Edits to a minibinder against methylmalonyl-CoA epimerase

Target, methylmalonyl-CoA epimerase: MPDVPTLDHIGIAVRSIEACRSFYETVLGAEYEGEELVDSQEVRVAFFRAHHVRLELLEPTSADSPVHRFLERRGEGLHHVAFSVADIEGRIAALRESGIRMVDASPRTGSHGMRIAFIHPSSAHGVLTELCERCGGPPEDSADRTSPGAGVGEA

Starting binder: DSVEELMENAGSYNKDEILEEMREILKEEGLASDKEIEEFLEVLEEKFSKEDMLEIFRQYIAYLKEKNQ

The predicted pose of the binder on its target:
């Protein structure tokens, strides 16, 4: 049987983490787990937990941020969802064989030892969907959180 | 090679200029339909940093060329 993927996190584009914090903490009751500045992606990421799911609020730090462009075009809202898989290369191959369009032709390095690849929204009913695979111990660039969608908090 | 030239000059281009160069390269290669090209570039524009866009594009072009050999 193929491995069932685990929902890893949901990325949400926001104009201001500070303005949104009360909604997530007070209205939804999610647990605030901190913030990070990810310079390479020009975003600030705030982490909240709602039961087993991590929420990652993405605030742009400059006009060059991909999140800034997203906000201009679509407003605040769902940016992407991410699923953890056991064999990302095998999963990409199987998805392509089934006619699923990928954004990434092959896995890329994300933060915290993750290998990542995105499914194109046209194959996922409009939702940018990330596949991620943990490669064991942290890679050389895991301390440089370079991907807005890869907010894994382990050391 | 137009892909190599884009990668060498990307540091001097803003995001919109990179997207336009990618569009022209994909159209000249003729390996993807106009619809596929615009859908690909739209997601890059809205969801990915300039650095990620360049890596994704390089891999995408190589994939298209390999698929159509």
């Amino acid at each position: 049987m193929p491995d069932v993927p685990t929902l890893d996190h949901i990325g949400i584009a926001v104009r201001s983490i500070e303005a949104c914090r009360s909604f997530y903490e007070t209205v939804l009751g999610a647990e605030y787990e901190g913030e990070e500045l990810v310079d390479s992606q020009e975003v600030r990421v705030a982490f909240f937990r709602a039961h087993h799911v991590r929420l990652e609020l993405l605030e742009p730090t400059s006009a060059d941020s991909p999140v800034h462009r997203f906000l201009e075009r679509r407003g605040e809202g769902l940016h992407h969802v991410a699923f953890s898989v056991a064999d990302i290369e095998g999963r990409i191959a199987a998805l392509r064989e089934s006619g699923i369009r990928m954004v990434d032709a092959s896995p890329r390095t994300g933060s915290h030892g993750m290998r990542i690849a995105f499914i194109h929204p046209s194959s996922a009913h409009g939702v940018l969907t990330e596949l991620c695979e943990r490669c064991g111990g942290p890679p050389e660039d895991s301390a440089d959180r370079t991907s807005p969608g890869a907010g894994v908090g382990e050391a | 090679d137009s892909v190599e030239e884009l990668m060498e000059n990307a540091g001097s281009y803003n995001k919109d200029e990179i997207l336009e160069e990618m569009r022209e390269i994909l159209k000249e290669e003729g390996l993807a339909s106009d619809k596929e090209i615009e859908e690909f570039l739209e997601v890059l524009e809205e969801k990915f940093s300039k650095e990620d866009m360049l890596e994704i594009f390089r891999q995408y072009i190589a994939y298209l060329k390999e698929k159509n050999q």

All structures and binding effects described here are computed predictions, not experimental findings.

1. The sequence containing Val43 to Ile is predicted to bind more loosely than the starting design, which remains the baseline. Val43, in the binder's third helix, rests against target Val103, His120 and Pro121. With Ile, the binder cannot be placed reliably on the target, so crowding by the extra carbon is only a possible explanation.

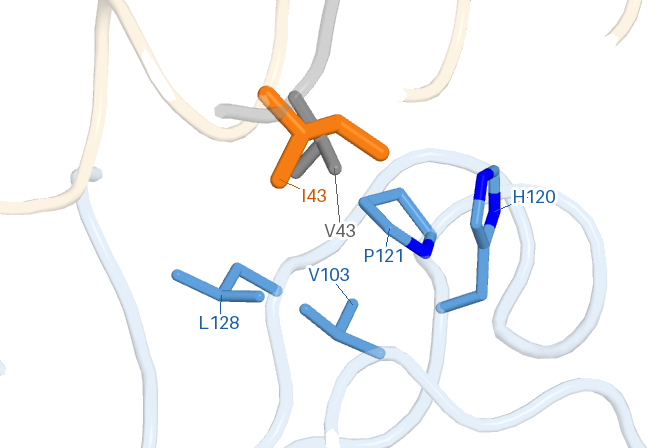
Val43 to Ile, with the old side chain gray, the new one orange, and target Val103, His120, Pro121 and Leu128 blue. The close-ups each come from a single predicted structure, whose polar contacts are dashed; the discussion ignores those that don't recur across predictions.

2. The Glu36 to Asp variant, built from the baseline, is the stronger predicted binder. In the third helix, Glu36 only grazes target Arg101, whereas Asp lies against it and forms a salt bridge and a backbone hydrogen bond. The shorter side chain probably fits better beside this arginine. Binder Asp52 and Gln59 also gain packing against target Arg108 and Ser106, respectively. Asp36 joins the baseline.

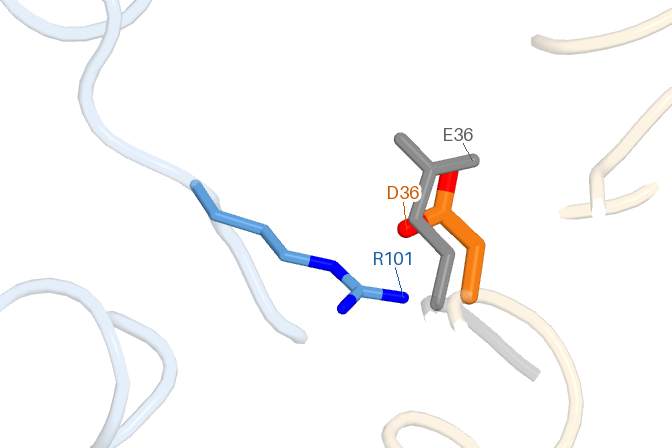
Glu36 to Asp, beside target Arg101.

3. The Lys15 to Gly variant is expected to bind far less tightly than the baseline. Lys15, in the second helix, makes only glancing contact with target Pro66, yet the variant has no dependable bound structure. That contact hardly explains the loss; the flexibility of glycine may instead destabilize the helix.

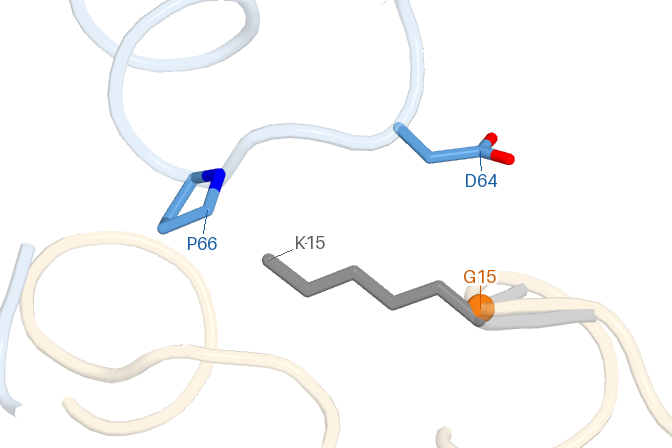
Lys15 to Gly, overlaid on the earlier design's pose, with target Asp64 and Pro66.

4. The sequence containing Lys47 to Tyr is predicted to bind far more tightly. Lys47, at the end of the third helix, lies against target Phe70, His79 and Leu128 and hydrogen-bonds to the His79 backbone. Tyr gives up that bond but keeps the same neighbors, suggesting that an aromatic ring suits this largely nonpolar patch better than a flexible, charged chain. Elsewhere, binder Tyr60 gains a hydrogen bond to target Arg101, and binder Glu46 loses its packing with target Arg73. Tyr47 is carried forward alongside Asp36.

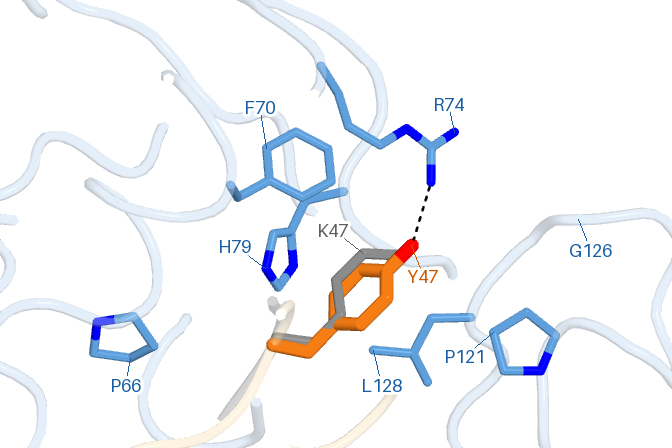
Lys47 to Tyr, with target residues including Phe70, His79 and Leu128.

5. Built from the new baseline, the Glu21 to Lys variant is neither stronger nor weaker in predicted binding. Neither residue makes lasting contact with the target from this second-helix position, which probably explains why reversing the charge is tolerated. Binder Tyr60 loses its hydrogen bond to target Arg101 at no evident cost. The baseline keeps Glu21.

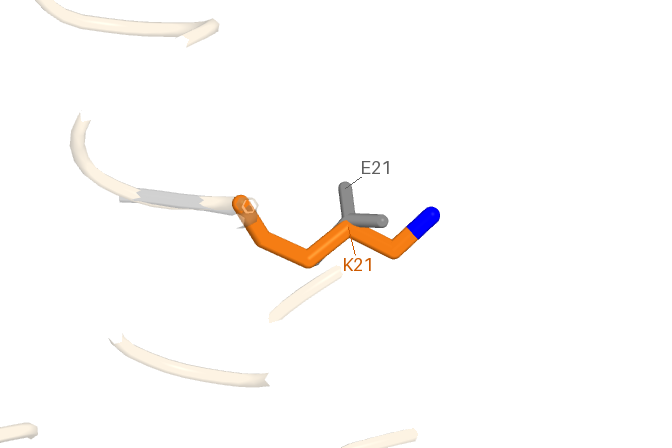
Glu21 to Lys, with no target residue near enough to draw.

6. The Glu45 to Asp variant is expected to bind about as tightly as the baseline and is not adopted. Both acids reach from the third helix to form salt bridges with target Arg69 and Arg73. Asp loses the packing against Arg69, and the binder's Tyr60 bond disappears too. Charge seems to matter more here than length.

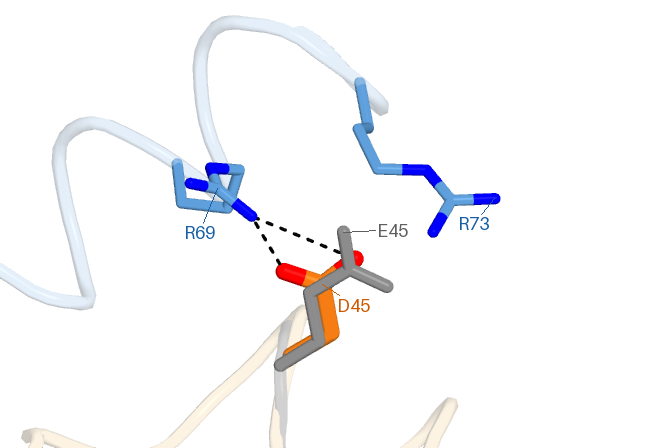
Glu45 to Asp, beside target Arg69 and Arg73.

7. The sequence containing Tyr47 to Gln is predicted to bind far more loosely. Gln still touches target Phe70 and Leu128, but replaces packing against target His79 with hydrogen bonds to its backbone and side chain. Binder Glu46 meanwhile trades packing with target Arg74 for a salt bridge to Arg73. The added polar contacts apparently cannot make up for the broad surface of the ring.

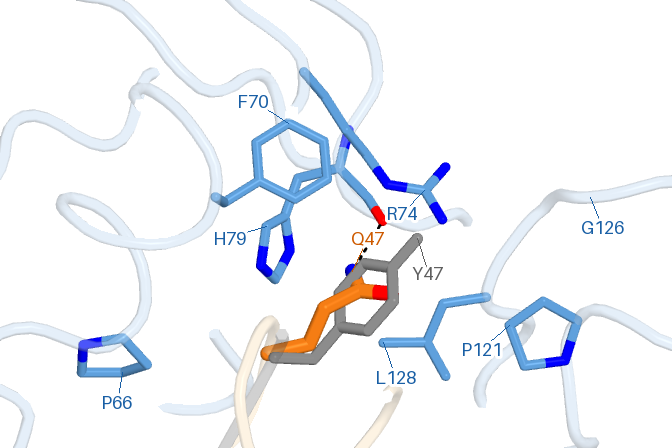
Tyr47 to Gln, with target residues including Phe70, Arg74, His79 and Leu128.

8. The Phe48 to Trp variant, built from the baseline, is by far the weaker predicted binder. Phe48, in the loop after the third helix, sits against target Val103, Phe118 and Leu128. Trp keeps these partners, and the binder's Tyr60 bond, lost here, is also lost in harmless edits. The contacts therefore leave the result unexplained, although the larger ring may fit poorly.

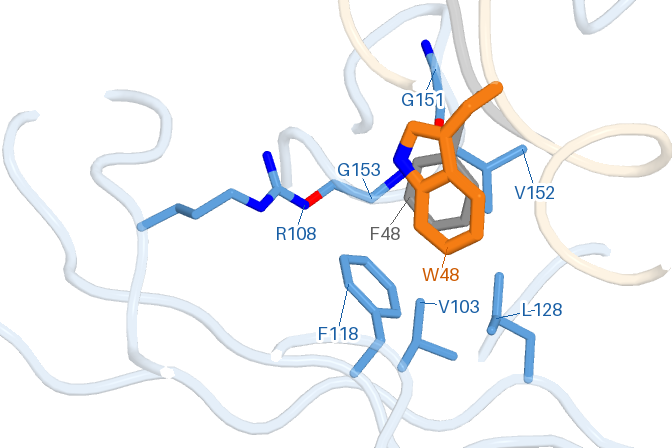
Phe48 to Trp, with target residues including Val103, Phe118 and Leu128.

9. The Lys27 to Arg variant is computed to bind about as tightly as the baseline. This second-helix position has no persistent target contact before or after the edit, and its charge is conserved, so the interface presumably feels little difference. Lys27 stays.

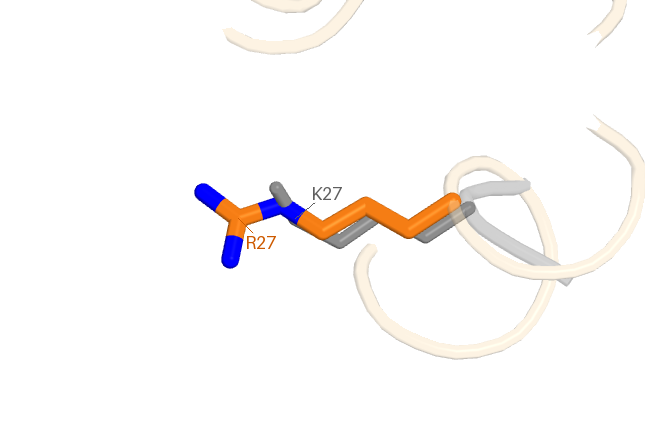
Lys27 to Arg, with no target residue within drawing range.

10. The sequence containing Glu55 to Thr binds with essentially unchanged predicted tightness. Glu55, in the fourth helix, leans against target Arg108 without forming a salt bridge, and Thr does the same. The negative charge thus appears dispensable here. The edit is not carried forward.

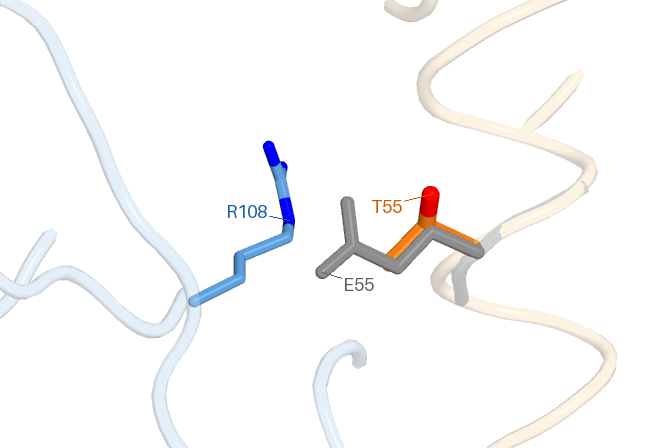
Glu55 to Thr, beside target Arg108.

11. Built from the baseline, the Ile56 to Trp variant is much the weaker predicted binder. Ile56 extends from the fourth helix to meet target Val103 and Arg108. With Trp, no reliable binding arrangement emerges, so its contacts are unknown. The bulky indole may not fit the space that Ile fills.

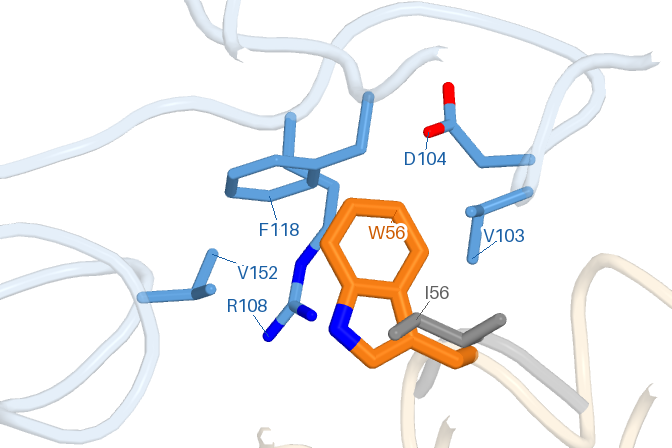
Ile56 to Trp, with target residues including Val103, Arg108 and Phe118.

12. The Glu39 to Thr variant is expected to bind about as tightly as the baseline, which keeps Glu39. At this third-helix position, a hydrogen bond replaces the salt bridge to target Arg101, while the backbone hydrogen bond to target His120 persists. Arg101 also loses its packing and salt bridge with binder Asp36 and its bond to binder Tyr60. This tolerance suggests that the salt bridge alone does not account for the benefit of Asp36.

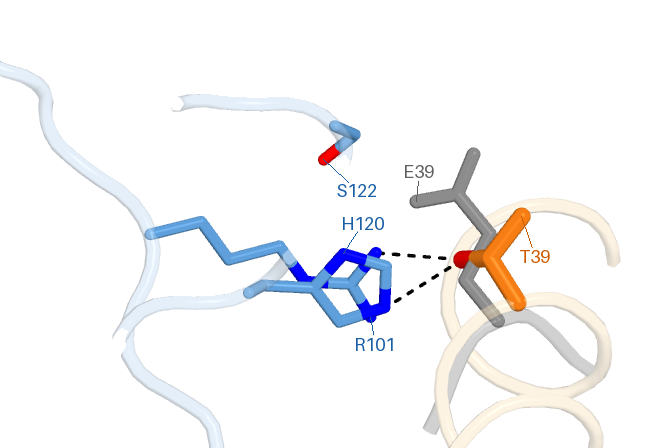
Glu39 to Thr, with target Arg101, His120 and Ser122.

13. The sequence containing Asp16 to Glu shows about the same predicted affinity as the baseline. Asp16, in the second helix, forms a salt bridge with target Arg69, whereas Glu finds no stable partner. The bridge seems to contribute little, perhaps because binder Glu45 also pairs with that arginine. Asp16 is retained.

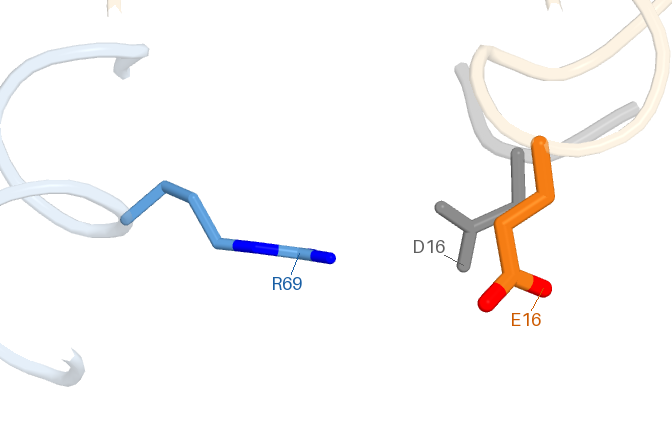
Asp16 to Glu, beside target Arg69.

14. The Tyr47 to Val variant, built from the baseline, is a far weaker predicted binder. Val keeps contact with target His79 and Leu128 and adds Phe118, but no longer reaches Phe70. Binder Phe48, Glu55 and Tyr60 lose contacts with target Leu128, Arg108 and Arg101, respectively, while binder Glu42 and Glu46 gain polar ones. A small nonpolar residue probably underfills the site and lets the interface shift.

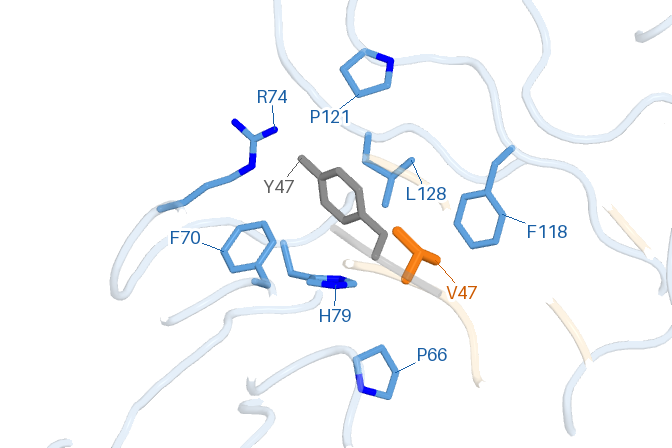
Tyr47 to Val, with target residues including Phe70, His79, Phe118 and Leu128.

15. The Val43 to Met variant is computed to bind far less tightly than the baseline. Like Val, Met touches target Val103, His120 and Pro121. Binder Tyr47 gains contact with Pro121, while target Arg101 loses its packing with binder Asp36 and its bond to binder Tyr60. These changes do not readily explain so large a drop, but the longer side chain may disturb the seating of the helix.

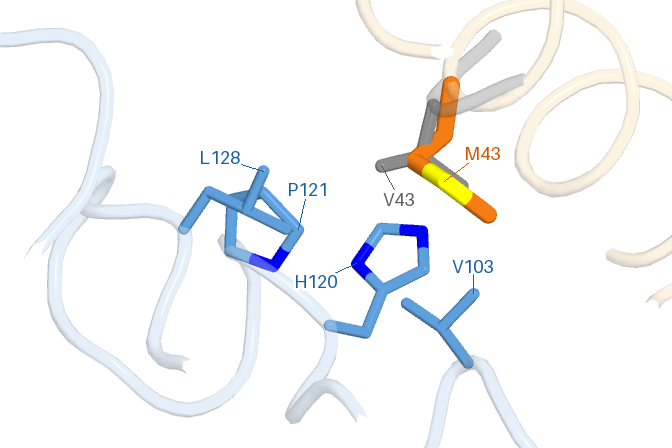
Val43 to Met, with target Val103, His120, Pro121 and Leu128.

16. The sequence containing Ile56 to Ser is predicted to bind far more loosely. Packing against target Val103 and Arg108 gives way to hydrogen bonds with target Asp104 and Arg108. Among other shifts, binder Phe48 parts from target Leu128, and binder Glu46, Asp52 and Gln59 gain polar contacts. Together with the Trp result, this suggests a need for a medium-sized nonpolar side chain.

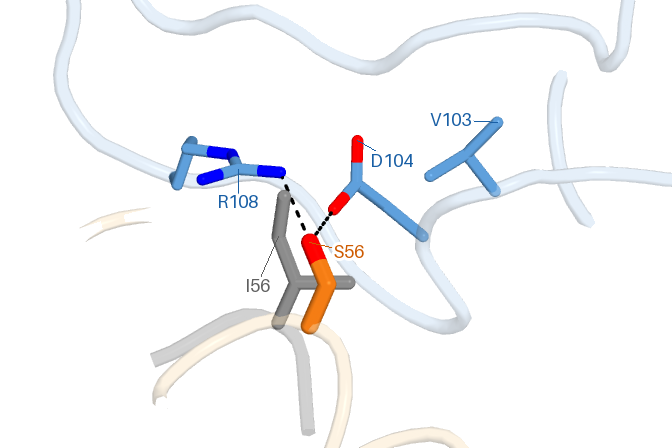
Ile56 to Ser, with target Val103, Asp104 and Arg108.

17. Built from the baseline, the Tyr63 to Ile variant is the weaker predicted binder. Both residues lie against target Arg96 and Ala105 from the fourth helix, although with Ile the binder loses its Asp36 packing and Tyr60 bond at target Arg101. The local contacts give no clear cause; a flat ring may cover this surface better than a branched chain.

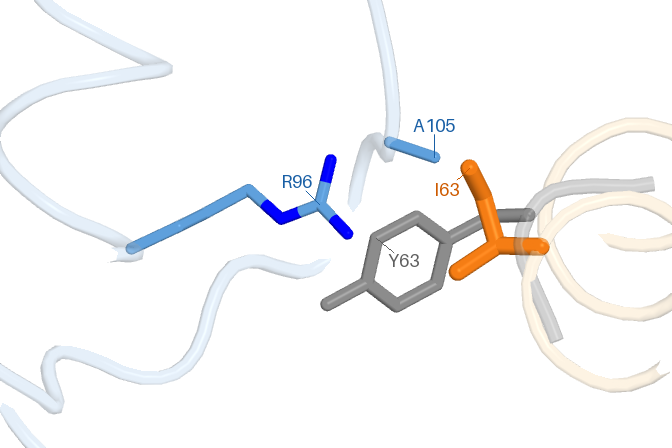
Tyr63 to Ile, beside target Arg96 and Ala105.

18. The Val43 to Ser variant is expected to bind far less tightly than the baseline. Ser still meets target His120 but loses Val103 and Pro121. Binder Tyr47 picks up contact with Pro121, and the binder's Tyr60 bond is again absent. Ser is probably too small and polar for a site where Ile and Met seem too large.

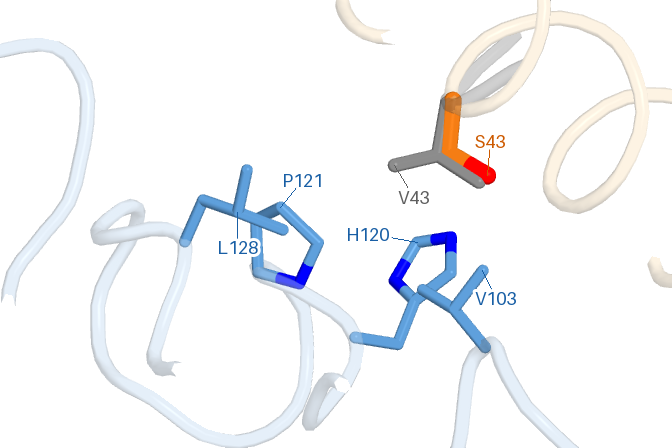
Val43 to Ser, with target Val103, His120, Pro121 and Leu128.

The best design carries Glu36 to Asp and Lys47 to Tyr, and is predicted to bind far more tightly than the starting design, through a confidently modelled interface.

Final binder: DSVEELMENAGSYNKDEILEEMREILKEEGLASDKDIEEFLEVLEEYFSKEDMLEIFRQYIAYLKEKNQ

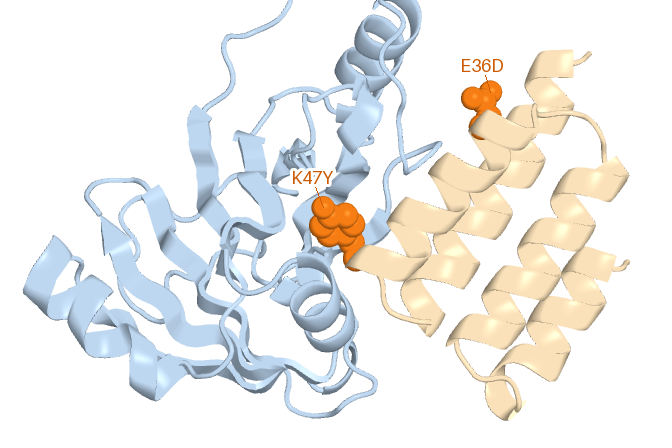
The final complex, with the target pale blue, the binder pale orange and the side chains that differ from the start as orange spheres.

The predictions favor a closely fitted, largely nonpolar core at binder positions 43, 47, 48 and 56. Position 47 does best with aromatic Tyr against target Phe70, His79 and Leu128. Around target Val103, the preferred binder residues are compact Val43, Phe48 rather than the larger Trp, and medium-sized Ile56. Farther out, position 63 favors Tyr over Ile.

Around this core, acidic binder residues face target Arg69, Arg73, Arg74, Arg101 and Arg108. Asp is favored over Glu at binder position 36, but single edits at 16, 39, 45 and 55 leave predicted binding about the same, as do those away from the interface at 21 and 27. The predictions argue against enlarging the side chains at 43, 48 or 56, shrinking those at 43, 47 or 56, exchanging core packing for hydrogen bonds, and placing Gly at helical position 15.